Mutating an antibody Fv against a DksA/TraR zinc finger protein

The target is a zinc finger DksA/TraR C4-type domain-containing protein from Rhodospirillales.

Target sequence: MVKQKKFEIHRKKLQCLKQQLLSDSKSTYLTRKPVELDQTTVGRLSRIDALQVQAMQVETERRRKIGLQRIAGALKRLAEETFGDCLICGEKIEVRRLNHDPTVTSCITCARESR

Starting Fv, with its heavy (H:) and light (L:) chains each numbered sequentially: VH: DVQLQESGPSLVKPSQTLSLTCSVTGDTKNFLAWSWIRKFPGNRLEYMGYVNSLGNSYYNPSLKSRISITRDTSKNQYYLDLNSVTTEDTATYYCANLAKGYWGQGTLVTVSA VL: DIVLTQSPATLSVTPGNSVSLSCRASQSIDDLLHWYQQKSHESPRLLIKYADELASGIPSRFSGSGSGTDFTLSINSVETEDFGMYFCQQSLGLTRTFGGGTKLEIK

Backbone model:
């Protein structure tokens, strides 16, 4: 109860980021499909450019899916009332870390040691 | 409710290995790291280290390679091994989850010839 | 290591009076300072987490304050059950450290 209100700002940020990533994924769907090239109209340089753009779009979607997985994990931790607890040592994650990235799972000390 | 209990020998000879077990009962779903702390005569507390839910351990550098903290998650047990003990290792040993503030009752270990 | 210095070493008080116990850290530890009580032949009992958060089941006469390097545990209207040792503990470093303790005794 009190703990849920303590992190309400972080919960709202996570929900906002989630919706933003879902919207971006939807808008780039057609550009991620395999490139089908018309042999009669596509020059060699034009085909290379199209393949390069598609490669960037596929990689962007992969990063977006990873972001969504991290957001889902953070929202789960909020629901289980374990948000803000370092998964390595169990202590509180610094508020400044959570304000910057509410999906982090470790405090700064443990994050440096795991490098 | 979560309860911790230390068990092991109360008397250990110098140069031997002190081995203690922490047995945990209750709902520990949010308990992520388990620590060993000892209290010397004269009320000085020393943090010894932890083992976490990922299986990683951390040790106080003052204990260096003498210490091992391990776990058996199937038994919900956490183990302390302290090698090559001397009389200076005489203390009351506690297991704890420091983040939640749960401590065992402690066990006095005396290191004496 | 982060050194925690507690003062005074011993504090004598008549029940009913209020006291404050000090813990000073050798470097800033933000709010990562916790307070424990330990009576004779008992295990430590968590009183205050993160400088000022009262632990579950702890009477409201206990309170904590401070951040950075200077921290205070306050006990309003000390009761006879409050006598014993009090320790601060920091959790910023991987090696947790404890203060040397303050003994609260009857005057």
């Amino acid at each position: 109860m009190v703990k849920q209100k303590k992190f309400e700002i972080h919960r709202k940020k996570l929900q906002c980021l989630k919706q933003q990533l879902l919207s971006d994924s939807k808008s780039t769907y057609l550009t991620r499909k395999p490139v089908e090239l018309d042999q009669t109209t596509v020059g060699r340089l034009s085909r290379i450019d199209a393949l390069q753009v598609q490669a960037m779009q596929v990689e962007t979607e992969r990063r977006r899916k990873i972001g969504l997985q991290r957001i889902a994990g953070a929202l789960k931790r909020l629901a289980e009332e374990t948000f803000g607890d370092c998964l390595i040592c169990g202590e509180k994650i610094e508020v400044r870390r959570l304000n910057h990235d509410p999906t982090v799972t470790s405090c700064i000390t443990c994050a440096r040691e795991s490098r | 409710d979560v309860q911790l209990q230390e068990s092991g020998p109360s008397l250990v000879k110098p140069s031997q290995t002190l081995s203690l077990t922490c047995s945990v009962t209750g709902d520990t779903k949010n308990f992520l790291a388990w620590s060993w702390i000892r209290k010397f005569p004269g009320n000085r507390l020393e943090y010894m280290g932890y083992v976490n839910s990922l299986g990683n351990s951390y040790y106080n550098p003052s204990l260096k390679s003498r210490i091992s903290i391990t776990r058996d998650t199937s038994k919900n047990q956490y183990y302390l091994d302290l090698n090559s003990v001397t009389t200076e290792d005489t203390a009351t040993y506690y297991c704890a989850n420091l983040a939640k503030g749960y401590w065992g009752q402690g066990t006095l270990v005396t290191v004496s010839a | 290591d982060i050194v925690l210095t507690q003062s005074p070493a011993t504090l004598s008080v008549t029940p009913g009076n209020s006291v404050s116990l000090s813990c000073r850290a050798s470097q800033s530890i933000d709010d990562l300072l916790h307070w424990y009580q330990q009576k004779s032949h008992e295990s430590p009992r968590l009183l205050i987490k993160y400088a000022d958060e009262l632990a579950s089941g702890i009477p409201s006469r206990f309170s904590g304050s401070g951040s950075g390097t200077d921290f205070t545990l306050s006990i309003n209207s000390v009761e006879t059950e409050d006598f014993g040792m009090y320790f601060c503990q920091q959790s910023l470093g991987l090696t947790r450290t404890f203060g040397g303790g303050t003994k609260l005794e009857i005057k």

All structures and changes in binding described here come from computation, not from experiment.

1. What does L:Y50K do to the starting design? Prediction: It ranks lower, so the starting design remains the parent. In CDR-L2, L:Tyr50 hydrogen-bonds to target Glu91 and to the backbone of target Lys92, and also rests against that lysine. The mutant cannot be placed reliably on the target. A positive charge may be unwelcome so close to target Lys92.

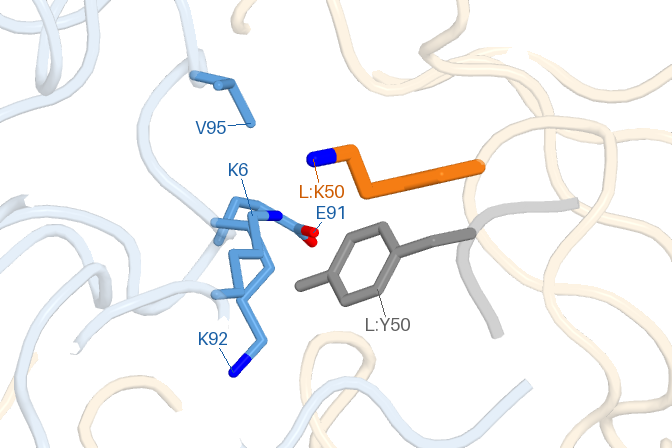
L:Y50K is shown with the old side chain in gray, the new one in orange, and target Lys6, Glu91, Lys92 and Val95 in blue. Dashes in these pictures mark polar contacts in a single prediction; the text counts only contacts that most of the models share.

2. How does H:S53Y + L:Y50N fare? Prediction: The pair ranks about level with the parent and is not kept. In CDR-H2, H:Tyr53 leans on target Leu87, which the serine only grazes. L:Asn50 stays against target Lys92 but lacks the tyrosine's hydrogen bonds. Elsewhere, the heavy chain gains contacts around target Glu81, Thr82 and Asp85 and loses some at Cys89 and Gly90. The gains and losses may cancel, or each may matter little.

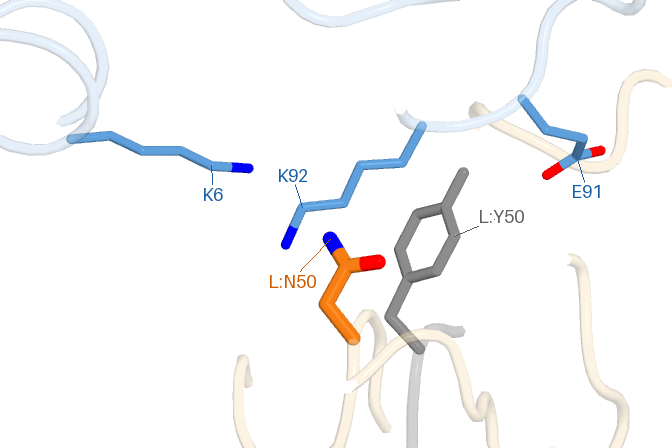
L:Y50N is shown with target Lys6, Glu91 and Lys92.

3. What comes of H:L98K + L:R96E? Prediction: The design ranks far lower, and the parent stays. H:Leu98 in CDR-H3 makes only slight contact with target Glu91, as L:Arg96 in CDR-L3 does with target Cys89 and Glu91. No dependable binding geometry emerges for the mutant. Turning a positive side chain negative near that glutamate plausibly causes repulsion, although this round cannot separate the two mutations.

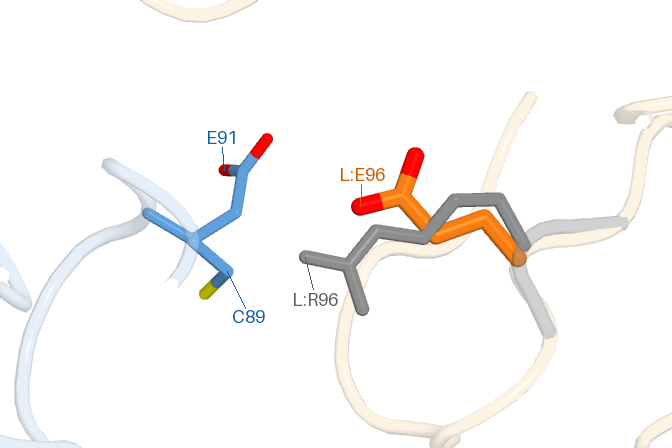
L:R96E is laid onto the parent's pose beside target Cys89 and Glu91.

4. Where does H:N52F rank? Prediction: Far lower than the parent, so it is dropped. H:Asn52 in CDR-H2 sits against target Ile88 and hydrogen-bonds to its backbone. With phenylalanine, the placement of the Fv becomes uncertain. The ring cannot make that hydrogen bond and needs more room, which suggests that this site calls for a small polar side chain.

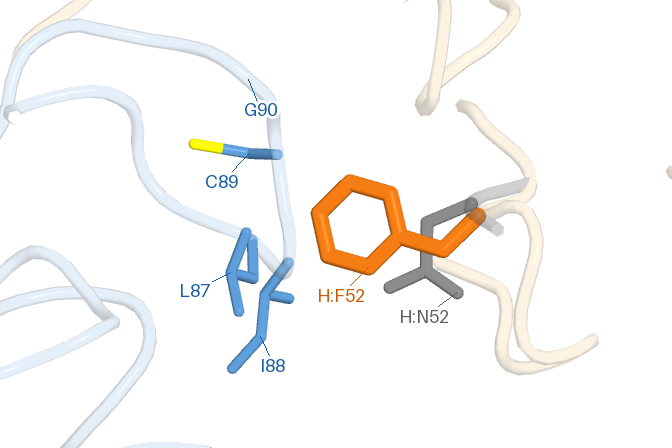
H:N52F is laid onto the parent's pose beside target Leu87, Ile88, Cys89 and Gly90.

5. What happens with H:L54F + L:L92Y? Prediction: This design ranks higher and becomes the parent. Where H:Leu54 in CDR-H2 only brushes target Ile88, H:Phe54 lies against target Leu87. In CDR-L3, L:Tyr92 keeps the backbone hydrogen bond to target Thr109, adds one to target Arg112 and packs against that arginine.

The Fv also shifts. H:Leu32 reaches target Thr82 and Asp85, and H:Tyr50 meets target Ile88, while the losses include the salt bridge from L:Asp31 to target Lys92 and the hydrogen bond from L:Tyr50 to target Glu91. The broader aromatic side chains probably improve packing, but neither can be credited alone.

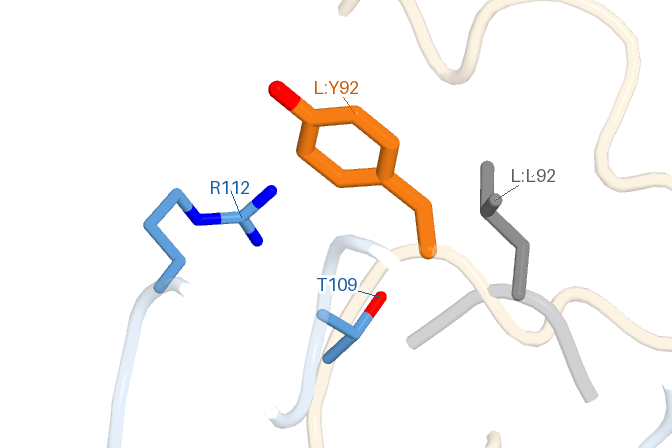
L:L92Y is shown with target Thr109 and Arg112.

6. How does H:A33F + H:L98V compare with the new parent? Prediction: It ranks far lower and is set aside. In the parent, H:Ala33 of CDR-H1 fits against target Cys89, and H:Leu98 now rests on target Glu91. The mutant gives no trustworthy model of the complex. A phenyl ring may be too large for a space that holds a methyl group, though the valine could contribute too.

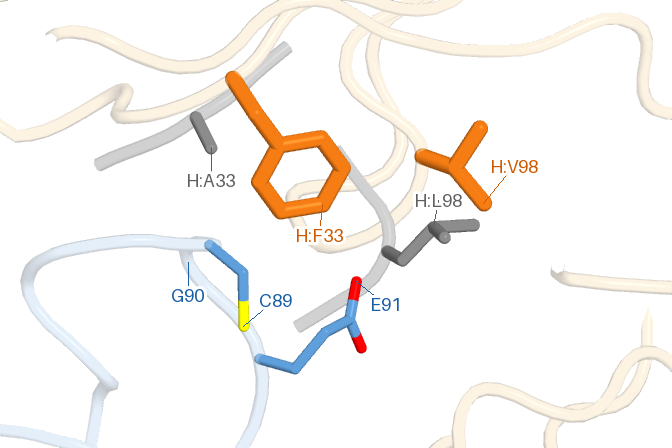
H:A33F + H:L98V is shown with target Cys89, Gly90 and Glu91.

7. What is the effect of H:L98G? Prediction: The ranking hardly moves, and the parent is retained. Glycine gives up most of the leucine's contact with target Glu91. The salt bridge from L:Lys49 to that glutamate also goes, as does the contact of H:Phe54 with target Leu87, while H:Ala99 and the like-charged H:Lys100 approach target Lys92. The leucine seems dispensable, which points toward the partner mutations in rounds 3 and 6 without proving that lysine or valine is harmless here.

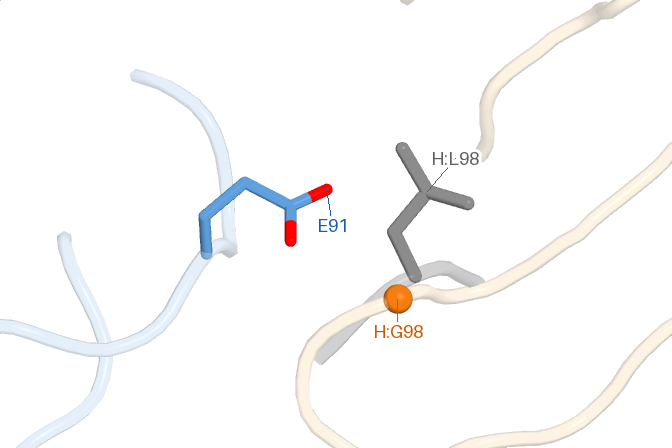
H:L98G is shown with target Glu91.

8. How does L:L94I + L:R96D turn out? Prediction: It ranks far lower, and neither mutation is kept. L:Leu94 in CDR-L3 lies against target Thr109 and Glu113 on a helix, while L:Arg96 skims target Cys89 and Glu91. The mutant has no convincing docked position. As in round 3, an acid replaces the arginine near a target glutamate, so repulsion is a reasonable suspect. The differently branched isoleucine may also fit the helix poorly.

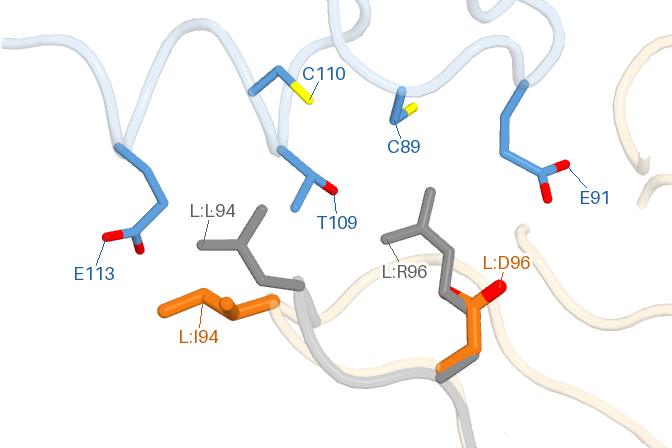
L:L94I + L:R96D is laid onto the parent's pose beside target Cys89, Glu91, Thr109, Cys110 and Glu113.

9. What does H:K29T + H:L32H do in CDR-H1? Prediction: The pair ranks lower, leaving the parent in place. H:Lys29 just reaches target Thr82, and the threonine has no consistent partner. H:His32 keeps the leucine's contacts with target Asp85 and Leu87 but trades Thr82 for Gly90. H:Tyr50 comes away from target Ile88 and Cys89, although L:Tyr50 regains its hydrogen bond to target Glu91. A polar ring may suit this largely nonpolar stretch less well than an aliphatic side chain does.

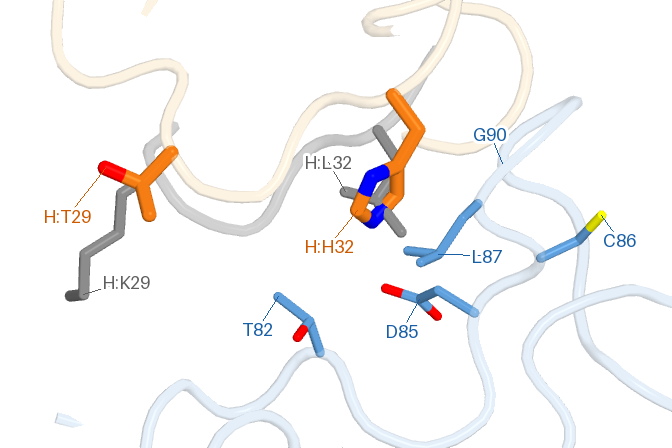
H:K29T + H:L32H is shown with target Thr82, Asp85, Cys86, Leu87 and Gly90.

10. Where does L:Y50L leave the design? Prediction: At about the same rank, so the parent stands. Leucine preserves the packing against target Lys92 but cannot hydrogen-bond to its backbone. L:Asp30 gains a salt bridge to target Arg96, and L:Asp31 a hydrogen bond to the backbone of target Val95. These may offset the lost contacts of H:Ala33 with target Cys89 and of L:Lys49 with target Glu91.

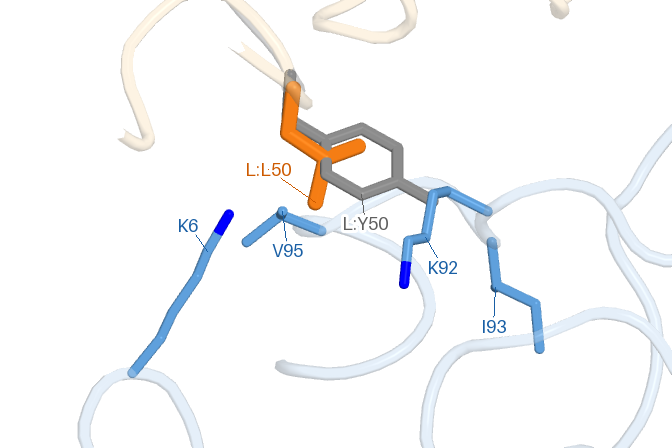
L:Y50L is shown with the parent laid onto the new pose, beside target Lys6, Lys92, Ile93 and Val95.

11. What comes of L:G93R? Prediction: The mutant ranks higher and takes over as the parent. L:Gly93 in CDR-L3 scarcely meets target Thr109, whereas the arginine extends along target Glu113. L:Leu94 adds a backbone hydrogen bond to the same glutamate, and L:Tyr50 again bonds to target Glu91. This lone mutation accounts for the gain, probably because a long, positive side chain complements the acidic end of the target helix.

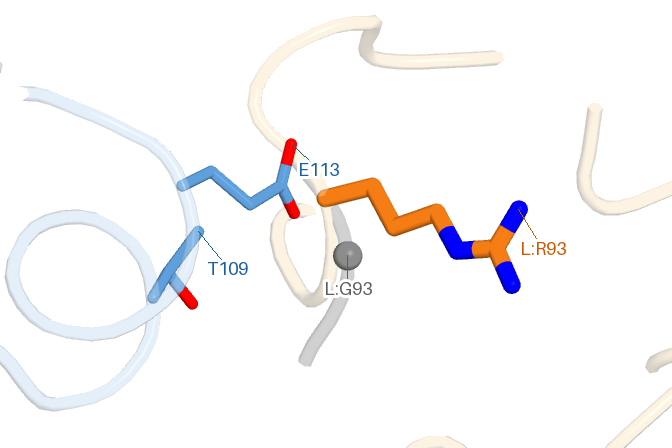
L:G93R is shown with target Thr109 and Glu113.

12. How does H:A33H + H:F54W fare? Prediction: It ranks far lower and is discarded. H:His33 keeps the alanine's contact with target Cys89, hydrogen-bonds to its backbone and reaches target Gly90. H:Trp54 lies on target Leu87, as the phenylalanine does. L:Arg96 gains a salt bridge to target Glu91, but packing is lost between H:Tyr50 and target Ile88 and between L:Arg93 and target Glu113. These contacts do not readily explain so large a drop. Together with round 6, the result suggests limited room around H:Ala33, though neither round isolates it.

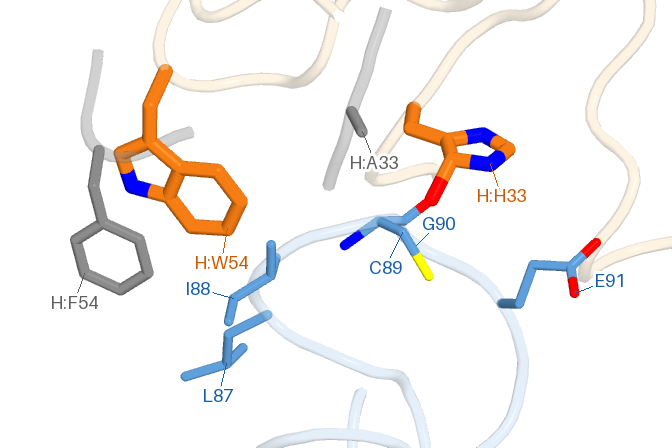
H:A33H + H:F54W is shown with the target stretch from Leu87 to Glu91.

13. What happens with H:L32I + L:L32K? Prediction: The design ranks higher, and both mutations pass into the parent. H:Leu32 touches target Asp85 and Leu87, whereas H:Ile32 lies along target Leu87, Ile88, Cys89 and Gly90, as H:Tyr50 withdraws from that loop. In CDR-L1, L:Leu32 has only a glancing contact with target Thr109, but L:Lys32 rests against target Glu94 and forms a salt bridge with it. Closer nonpolar fit, the new charge pair or both could explain the gain.

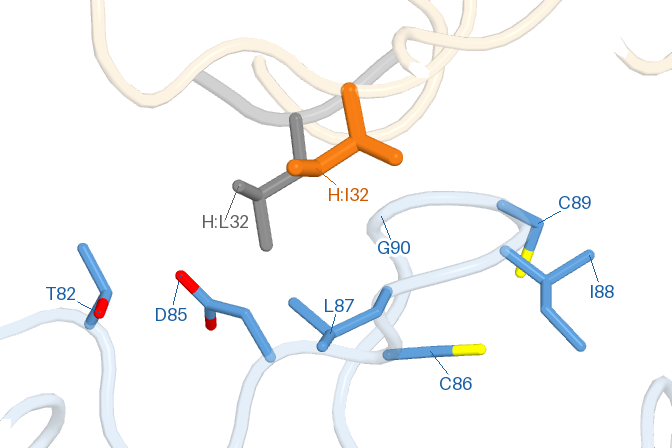
H:L32I is shown with target Thr82 and the stretch from Asp85 to Gly90.

14. What is the effect of L:Y50Q? Prediction: It ranks alongside the parent and is not adopted. Glutamine loses the tyrosine's hydrogen bonds to target Glu91 and the Lys92 backbone, and only grazes that lysine, while L:Ser91 gains contact with the glutamate. With asparagine and leucine also tolerated here, the tyrosine's hydrogen bonds seem to add little to predicted binding. The drop in round 1 more likely reflects lysine's charge.

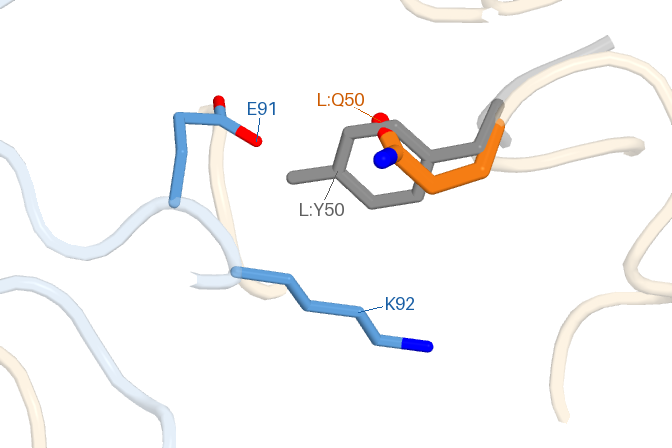
L:Y50Q is shown with target Glu91 and Lys92.

15. How does L:R93K compare with the parent? Prediction: The two rank about equally, and arginine stays. In this parent, L:Arg93 both lies against target Glu113 and forms a salt bridge with it, whereas lysine makes only faint contact with target Thr109 and Glu113. The contacts do not explain why the rank holds. A positive charge in the vicinity may be enough.

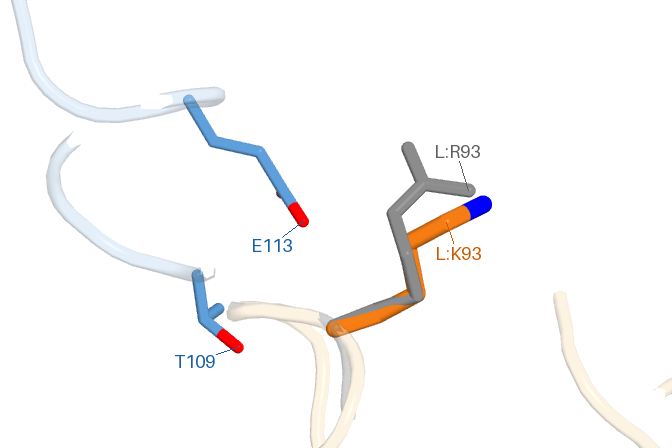
L:R93K is shown with target Thr109 and Glu113.

16. Where does H:N30F + L:Y92G rank? Prediction: Roughly level with the parent, which is retained. In CDR-H1, H:Phe30 adds target Glu81 to the asparagine's contact with Thr82, and H:Lys29 gains a hydrogen bond to the backbone of target Glu80. L:Gly92 keeps the backbone hydrogen bond to target Thr109, which needs no binder side chain, but loses the one to Arg112. H:Ile32 and L:Arg93 also give up some packing, while L:Leu94 reaches target Cys110. A gain from one mutation could be masking a loss from the other.

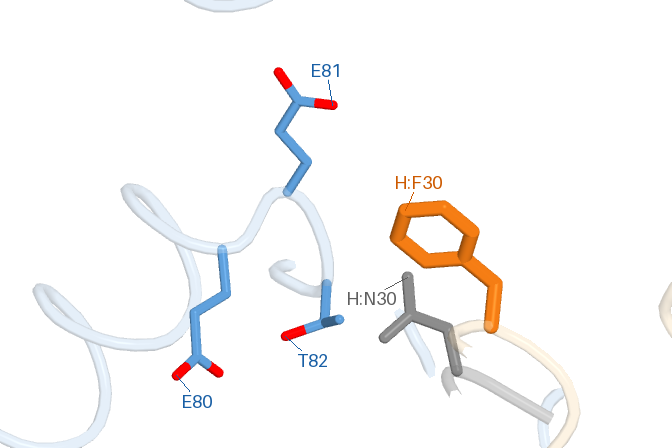
H:N30F is shown with target Glu80, Glu81 and Thr82.

The best design overall comes from round 13 and carries H:L32I + H:L54F + L:L32K + L:L92Y + L:G93R. It ranks far higher than the start, and its interface is predicted with confidence.

Final Fv: VH: DVQLQESGPSLVKPSQTLSLTCSVTGDTKNFIAWSWIRKFPGNRLEYMGYVNSFGNSYYNPSLKSRISITRDTSKNQYYLDLNSVTTEDTATYYCANLAKGYWGQGTLVTVSA VL: DIVLTQSPATLSVTPGNSVSLSCRASQSIDDKLHWYQQKSHESPRLLIKYADELASGIPSRFSGSGSGTDFTLSINSVETEDFGMYFCQQSYRLTRTFGGGTKLEIK

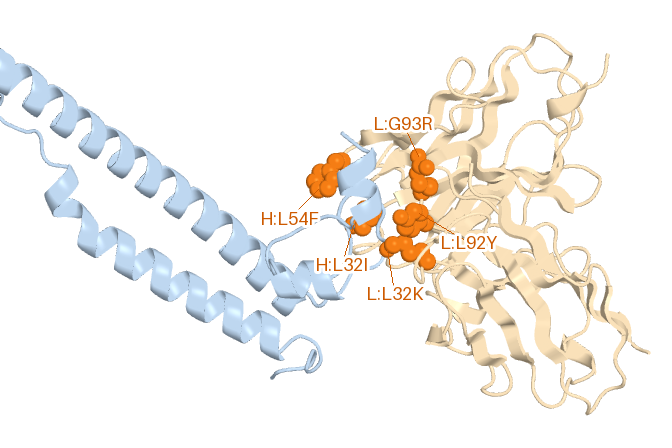
The whole final complex is shown with the target in pale blue, the binder in pale orange and the side chains that differ from the start as orange spheres.

What does this target want from a binder? Along the target loop from Leu87 to Gly90, the predictions favor close nonpolar packing: aliphatic H:Ile32, aromatic H:Phe54 and small H:Ala33, with H:Ala99 alongside. They also favor a compact polar residue, H:Asn52, that hydrogen-bonds to the backbone of target Ile88.

Around that patch, they favor positive side chains facing the target's acids. L:Arg93 meets target Glu113, and lysine there ranks about as well. L:Lys32 pairs with target Glu94, framework L:Lys49 with target Glu91, and H:Lys100 with target Asp85, while the negative L:Glu53 pairs with target Lys92. L:Tyr92 and L:Leu94 hold the target helix from Thr109 to Glu113 through backbone hydrogen bonds and packing. Of the retained mutations, only L:G93R is tested alone, so the others are supported as pairs.

The predictions tolerate glycine in place of H:Leu98 and several uncharged replacements for L:Tyr50. They disfavor lysine at L:Tyr50 and phenylalanine at H:Asn52. On the less direct evidence of paired mutations, they also argue against rings at H:Ala33, histidine in place of H:Ile32, and an acid in place of L:Arg96, near target Glu91.